Mutating a nanobody against a Spirochaetales NTPase

The starting design was a 126-residue nanobody (VHH), modelled with its CDR3 loop lying along a strand of the target, an NTPase from Spirochaetales. All structures and binding outcomes here were computed, not measured.

Target sequence: MVAARDGGKTTRLKQLIEQAQHAGLKVSGVIALANPEKTWYRLKDLSSTESRLALSSQINLGTERIGRFSISSDVFAWANALIEQSMATTELIVFDEIGKLELQGGGLAPSFRKALDETSCNILASVRDEHVEAVLKCFAIDASHLSIVKVEKEE

Starting design: EVQLVESGGGVVQPGGSLRLSCAASGFTGRIFYMYWYRQAAGIERELIASIDFLGNTNYVDSVKGRFTISRDNSENTMYLQMNSLRAEDTGLYYCAKGYLFVTDSGFLDPANQDVWGQGTLVTVSS

Backbone model:
Amino acid sequence: MVAARDGGKTTRLKQLIEQAQHAGLKVSGVIALANPEKTWYRLKDLSSTESRLALSSQINLGTERIGRFSISSDVFAWANALIEQSMATTELIVFDEIGKLELQGGGLAPSFRKALDETSCNILASVRDEHVEAVLKCFAIDASHLSIVKVEKEE
Amino acid sequence: EVQLVESGGGVVQPGGSLRLSCAASGFTGRIFYMYWYRQAAGIERELIASIDFLGNTNYVDSVKGRFTISRDNSENTMYLQMNSLRAEDTGLYYCAKGYLFVTDSGFLDPANQDVWGQGTLVTVSS
């Protein structure tokens, strides 16, 4: 097993996705791909080979922004649509990097909210440590029953 | 809709054993993560064990070495073998399925799993 590096989250997420796909589970959702300099992010559709440029610090993709990034609302609309359309047929839905955009009601928030209401499929999400409590609160993941169970899995 | 049904609870003497079952229905495909929780009188539910679709397990310290979680992937059925039972293990035992978050520091199981069973009572008394 590849040892965790700085961050660790990306390695764990990719390993779980690969394990699920190898076991024959139907996987849908998106992962975020970035260049090493983190000047752009593409959303990759896990059920196809397609990816689209969602965030750029160098190219104007539209009027919406988050920090130094210009946002493509069309790409997020595409991602939300493919996720929502897959819910009836998928076994695992992946949401890579639920964070600042979603906390503001954008990004993958629409499909993430719908997936949280659906009880017939599995949800795998990645969230930076700094955003965990805000994400739980924002998406009404029961904070009154919150025992932050930090079950560290060394897989 | 998805339903979880626990069974196997009962009255047992300290040092004894019980095997709990959790049967899932209404779910298509394999449930990715399944959980056992317990609730003693006057206390919040606490997570005690989890198992993923590959059979990887985790336990809280208070049950390590005494409890074993397992699953039958073909039927979405989960089991909890409880050995060396103590009075403090008395409580209502629930199974659950829910979300998994991957974070920078590890995994996080949110407190509100999306489906809960009704619970099965375990009483450990002399």

Numbering is sequential along each chain, with no antibody scheme. In CDR3, binder L100 and V102 formed backbone hydrogen bonds with target I123, A125 and V127, F101 lay against a hydrophobic patch, and T103, D104 and S105 gathered around target D129. CDR1 sat near target L25 and S120 to N122, while CDR2 rested on the target helix bearing Q19, A20 and A23. Each variant was made from the best design so far, and its mutations were carried forward only if predicted binding improved.

Variant 1 combined F27->Q in CDR1 with P110->E in CDR3. F27 had touched target S120, C121 and N122, and P110 had touched target I141. Modeling suggested that, upon these mutations, the binder retained its affinity. Q27 hydrogen-bonded to the backbone of target S120, and E110 lay against target L146. The new contacts may have offset the lost packing.

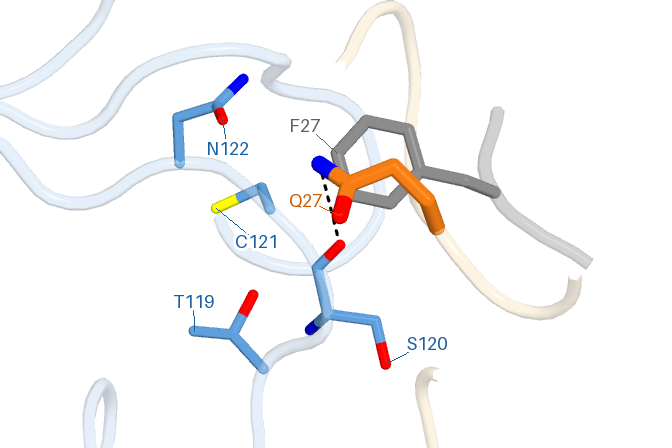
Binder F27->Q, with the old side chain gray, the new one orange, and target T119, S120, C121 and N122 blue. In every panel, a dashed line is a polar contact in that particular model; the text counts only contacts that most of the models share.

Variant 2 carried L100->G and S105->N in CDR3. The L100 side chain had rested on target L124, and S105 had hydrogen-bonded to target D129. The model suggested that the pair left affinity where it was. G100 lost the side-chain contact but kept the backbone bonds, and N105 still bonded to D129. The backbone at position 100 probably mattered more than its side chain.

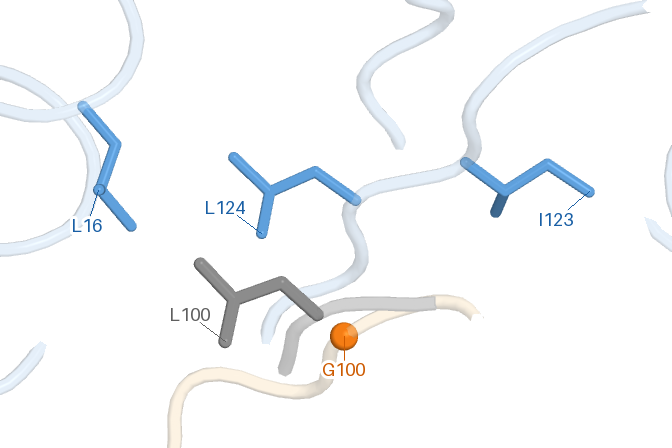
Binder L100->G beside target L16, I123 and L124.

Variant 3 introduced F32->L in CDR1 and A111->V in CDR3. F32 had contacted target A20, L25, L92 and N122, and A111 had contacted target H145 and L146. In the presence of these mutations, predicted binding appeared enhanced, and both were carried forward. L32 kept all but the A20 contact, including a backbone hydrogen bond to N122, while V111 had no lasting partner. A smaller side chain may have fitted more easily at position 32, but the contacts did not explain the gain or show which mutation caused it.

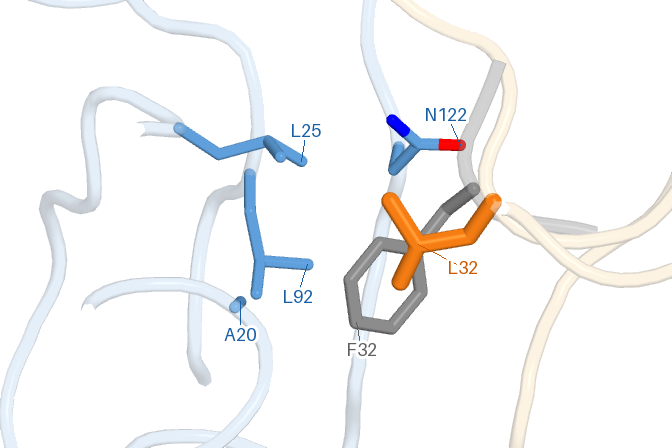
Binder F32->L among target A20, L25, L92 and N122.

Variant 4 made Y99->V and S105->V in CDR3. Y99 had lain against target L116, I123 and I141, and S105 had bonded to target D129. When assessed, the binder was predicted to perform like the best design so far. V99 still reached L116 and I123, and V105 touched D129 without hydrogen bonding. The serine's bonds seemed dispensable, although new contacts from binder L47 to target I148 and binder V102 to target S126 may have compensated.

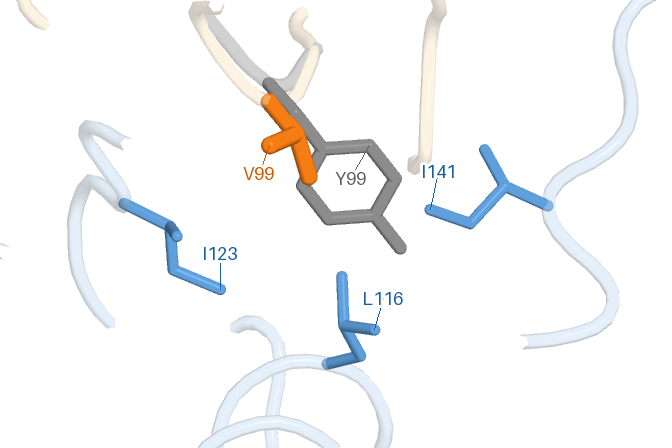
Binder Y99->V with target L116, I123 and I141.

Variant 5 paired S105->N with N112->D in CDR3. S105 had bonded to target D129, while N112 had no stable contact in the best design so far. Modeling suggested that the binder kept its affinity. N105 only grazed target R5 and D129, and D112 found no partner, again suggesting that the serine's hydrogen bonds added little.

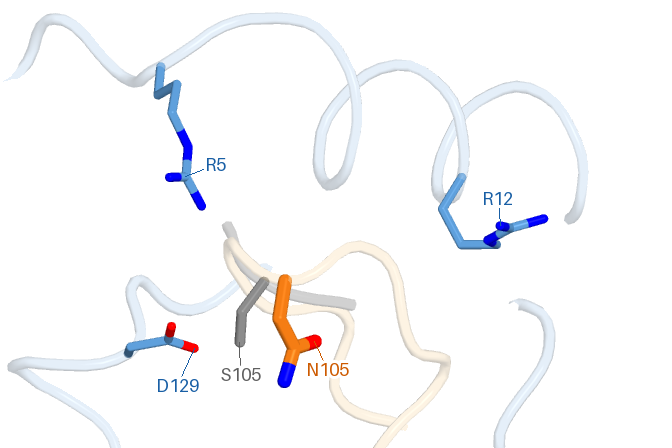
Binder S105->N near target R5, R12 and D129.

Variant 6 combined N58->D in CDR2 with L100->V. N58 had made no lasting contact, and the L100 side chain had touched target L16 and L124. The model suggested that these mutations left affinity unchanged. D58 remained unengaged, while V100 lost L16 but kept L124 and the backbone bonds. Valine suits strands and probably preserved what this position needed.

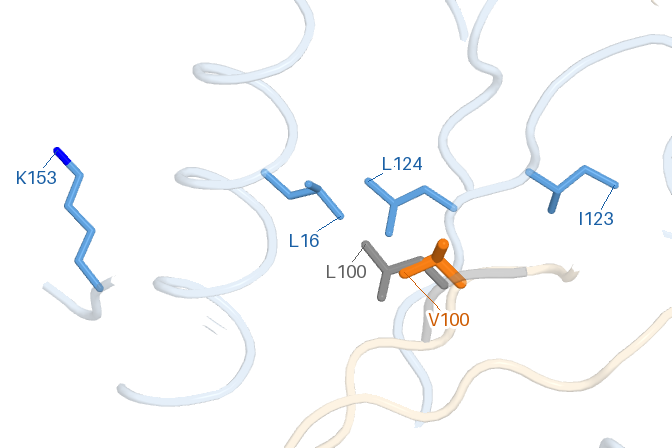
Binder L100->V alongside target L16, I123 and L124.

Variant 7 carried L32->T and, in CDR3, D114->Q. L32 had contacted target L25, L92 and N122, whereas D114 had no regular partner. With these mutations present, modelled binding appeared unaffected. T32 exchanged hydrophobic packing for a further hydrogen bond to N122, and Q114 touched target T119. Binder K97 gained bonds to the backbone of target T119 and C121, while binder F27 and Y99 lost some packing. Gains and losses may have cancelled.

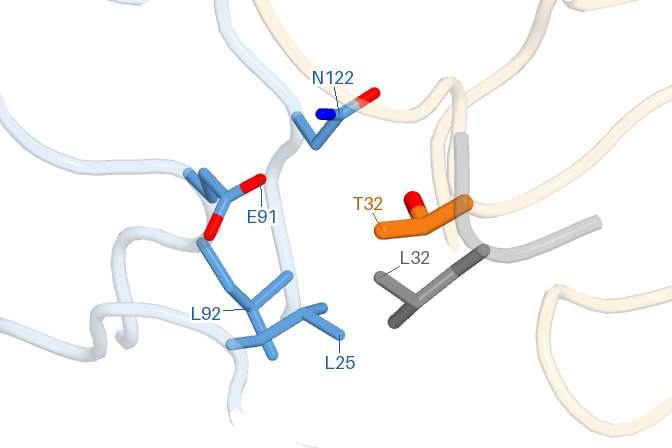
Binder L32->T with target L25, E91, L92 and N122.

Variant 8 introduced F27->P and D104->R. F27 had rested on target S120, C121 and N122. D104 had hydrogen-bonded with target R12 and D129, despite sharing the latter's charge. On assessment, the binder was predicted to fall far below the best design so far. P27 scarcely reached S120. R104 kept a backbone bond to D129, lost the bond to R12 and brought its positive charge close to target R128. Repulsion there was a plausible cause, as was proline restricting CDR1, and the two could not be separated.

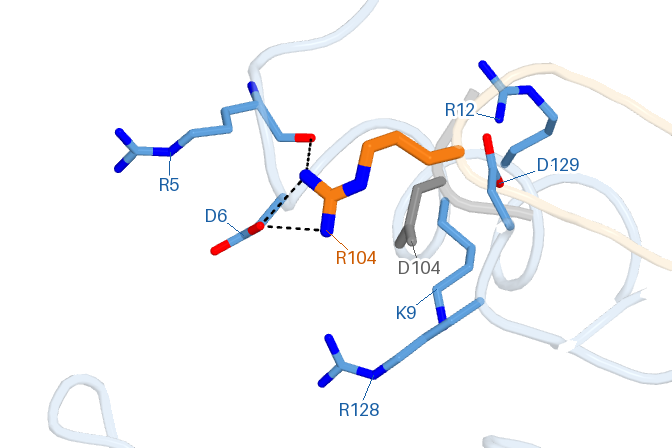
Binder D104->R among target K9, R12, R128 and D129.

Variant 9 made F53->E in CDR2 and N112->I. F53 had covered target Q19, A20 and A23, and N112 had lacked a stable contact. Modeling suggested that, upon these mutations, the binder lost affinity. E53 only brushed A23, while I112 gained contacts with target L136 and I141. A carboxylate is a poor match for a helix face of alanines, so losing the ring probably outweighed the new packing, though neither mutation was tested alone.

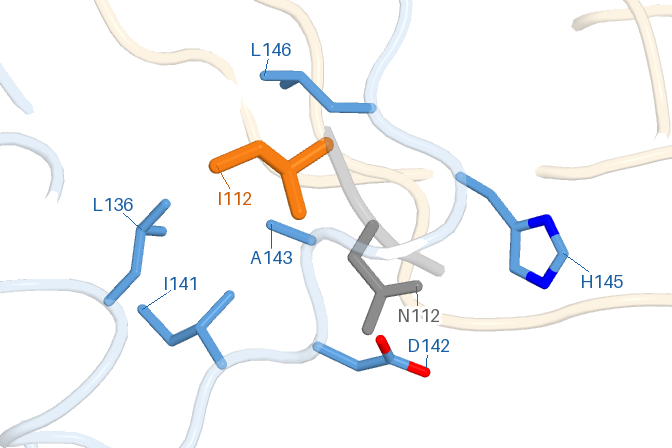
Binder N112->I near target L136, I141 and D142.

Variant 10 paired T28->L in CDR1 with F101->V. T28 had hydrogen-bonded to the backbone of target S120, and F101 had contacted target F112, A125, V127, V135, L136 and I141. The model suggested that the pair left affinity about where it was. L28 kept the backbone-to-backbone bond, and V101 touched only V127. The contacts did not explain why so much packing could be lost at no evident cost.

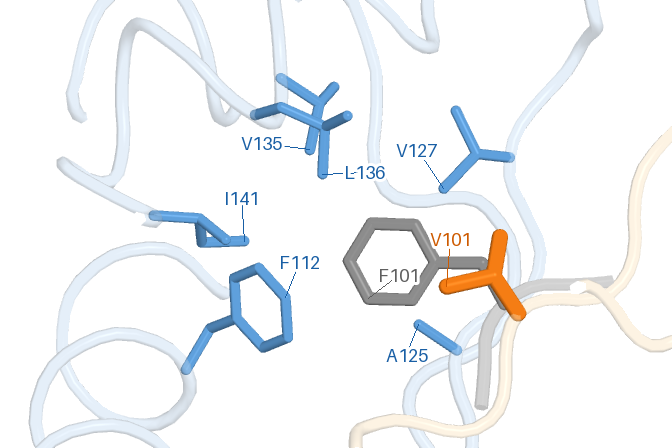
Binder F101->V with target F112, A125, V127, V135, L136 and I141.

Variant 11 changed neighbours in CDR3, D109->F and P110->W. D109 had grazed target S147, and P110 had touched target L146. In the presence of both rings, predicted binding appeared unaffected. F109 reached target V149, and W110 lay on target I141 and L146, while binder Y99 lost its contact with I141. The added bulk may have redistributed packing more than it increased it.

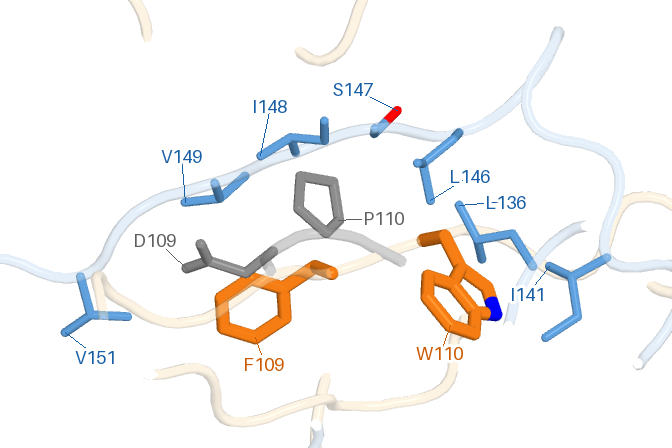
Binder P110->W and D109->F beside target I141, L146, S147 and V149.

Variant 12 combined L32->V with N58->D. L32 had lain against target L25, L92 and N122, and N58 had no consistent partner. Once assessed, the binder was predicted to match the best design so far. V32 held only N122, including the backbone bond, and D58 skimmed target V149. As with threonine at position 32, binder K97 gained bonds to the backbone of target T119 and C121, possibly balancing the packing lost here and at binder F27 and F53.

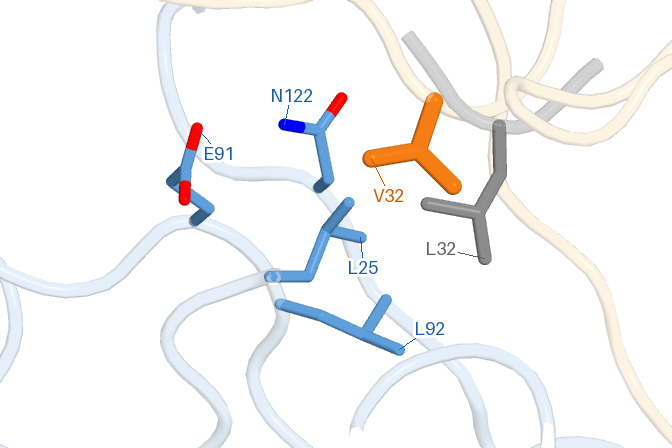
Binder L32->V near target L25, E91, L92 and N122.

Variant 13 carried Y33->D in CDR1 and T103->W in CDR3. Y33 had lightly touched target L16. T103 had hydrogen-bonded to target R12 and D129 and rested on target V132. Modeling suggested that the binder suffered a large loss of affinity. D33 made no stable contact. W103 kept the backbone bond to R12 and lay against target D129, V132 and I148, but lost the bond to D129, and binder Y99 lost target I141. Tryptophan may have been too bulky for this site, or aspartate may have been costly near a nonpolar surface.

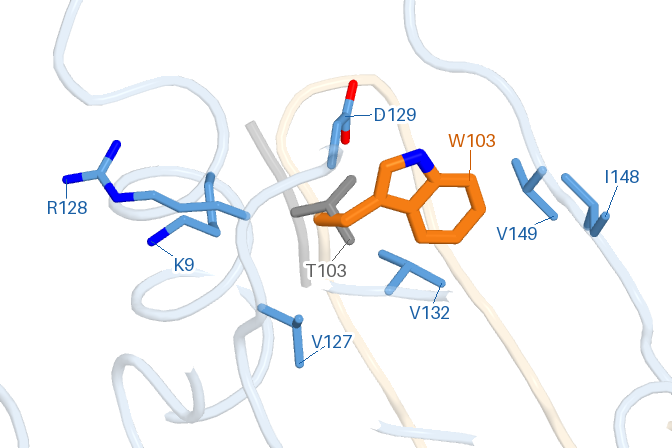
Binder T103->W among target V127, D129, V132 and I148.

Variant 14 introduced N58->T and L100->Y. N58 had been unengaged, and L100 had touched target L16 and L124. The model suggested that these mutations left affinity at its previous level. T58 found no partner, while Y100 kept L124 and the backbone bonds. Binder F107 lost target L16, and binder L108 gained target L146. Glycine, valine and tyrosine had all been tolerated at position 100, consistent with a role played mainly by the backbone.

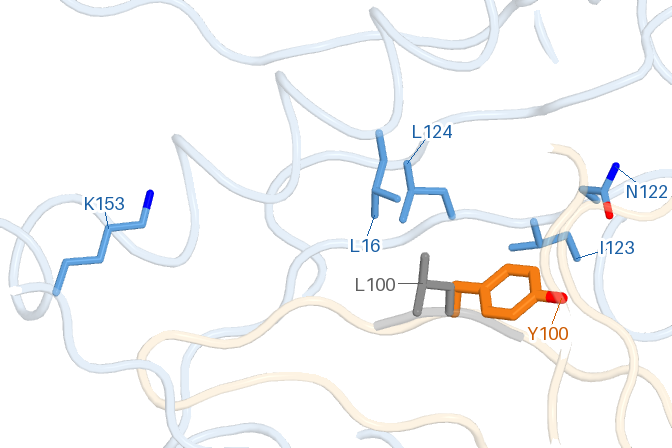
Binder L100->Y alongside target L16, I123 and L124.

Variant 15 made Y33->F and Y99->M. Y33 had just reached target L16, and Y99 had contacted target L116, I123 and I141. With these mutations present, modelled binding appeared enhanced, and both were carried forward. F33 settled against target L92, and M99 kept the tyrosine's partners. Binder K97 and N112 bonded to the backbone of target C121 and L116, respectively, and binder Q113 touched target A140, while binder F27 and R30 lost some contacts. Side chains without hydroxyls may have suited these nonpolar surfaces better, though the gain belonged to the pair.

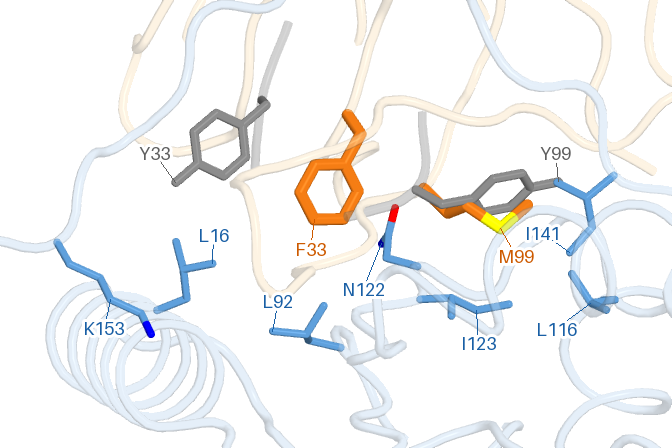
Binder Y99->M and Y33->F with target L16, L92, L116, I123 and I141.

Variant 16 paired G29->K in CDR1 with S105->R. G29 had made no lasting contact, and S105 had hydrogen-bonded to target D129. When assessed, the binder was predicted to outperform the best design so far, and both mutations were kept. K29 bonded to the backbone of target M87 and T90 and touched target S120, to which binder T28 gained hydrogen bonds. R105 formed a salt bridge with D129. Variants with uncharged asparagine or valine at position 105 had brought no gain, so charge pairing plausibly helped, but the lysine's reach could equally have been responsible.

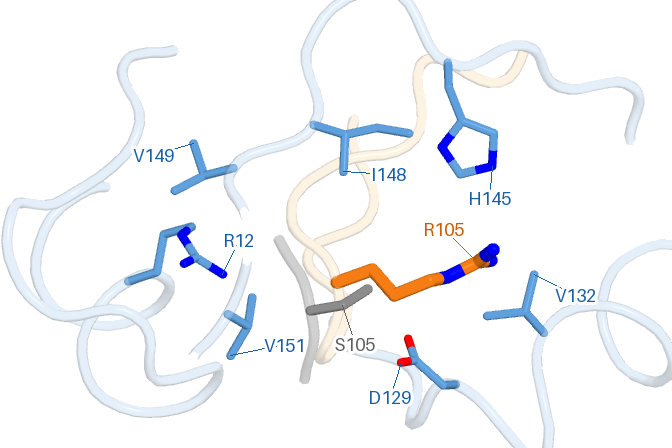
Binder S105->R near target R12, D129 and V132.

Variant 16 was the best design overall, carrying G29->K, F32->L, Y33->F, Y99->M, S105->R and A111->V. It was predicted to bind far better than the starting design, and its interface was modelled with confidence.

Final design: EVQLVESGGGVVQPGGSLRLSCAASGFTKRILFMYWYRQAAGIERELIASIDFLGNTNYVDSVKGRFTISRDNSENTMYLQMNSLRAEDTGLYYCAKGMLFVTDRGFLDPVNQDVWGQGTLVTVSS

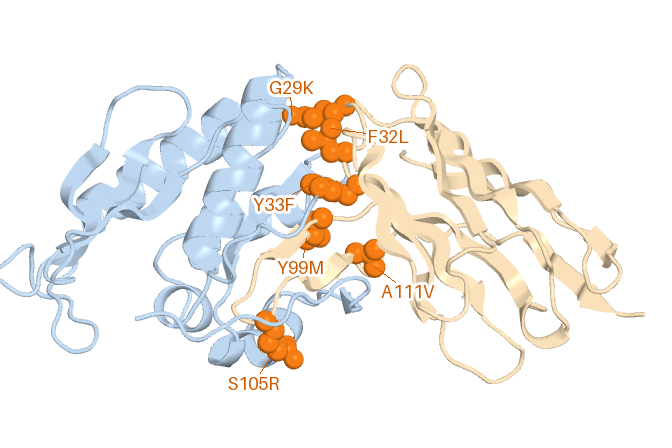
The whole final complex, with the target pale blue, the binder pale orange and the side chains that differ from the start as orange spheres.

The predictions favored a binder whose CDR3 backbone, at positions 100 and 102, paired with the target strand from I123 to V127. Side-chain size was flexible at binder position 100, and valine could replace phenylalanine at 101. Around this pairing they favored nonpolar binder residues: M99 against target L116 and I123, L32 and F33 against target L92, and F53 against target A20 and L25. Valine and threonine also served at position 32. Toward the edges they favored long, basic side chains, with binder K29 reaching the target backbone and R105 pairing with target D129 beside an unchanged binder T103 and D104. Binder positions 58, 109 and 110 tolerated the changes tried.

The predictions argued against glutamate at binder position 53, and more strongly against proline at 27 combined with arginine at 104, or aspartate at 33 combined with tryptophan at 103. Because mutations came in pairs, each single-residue preference remained an inference.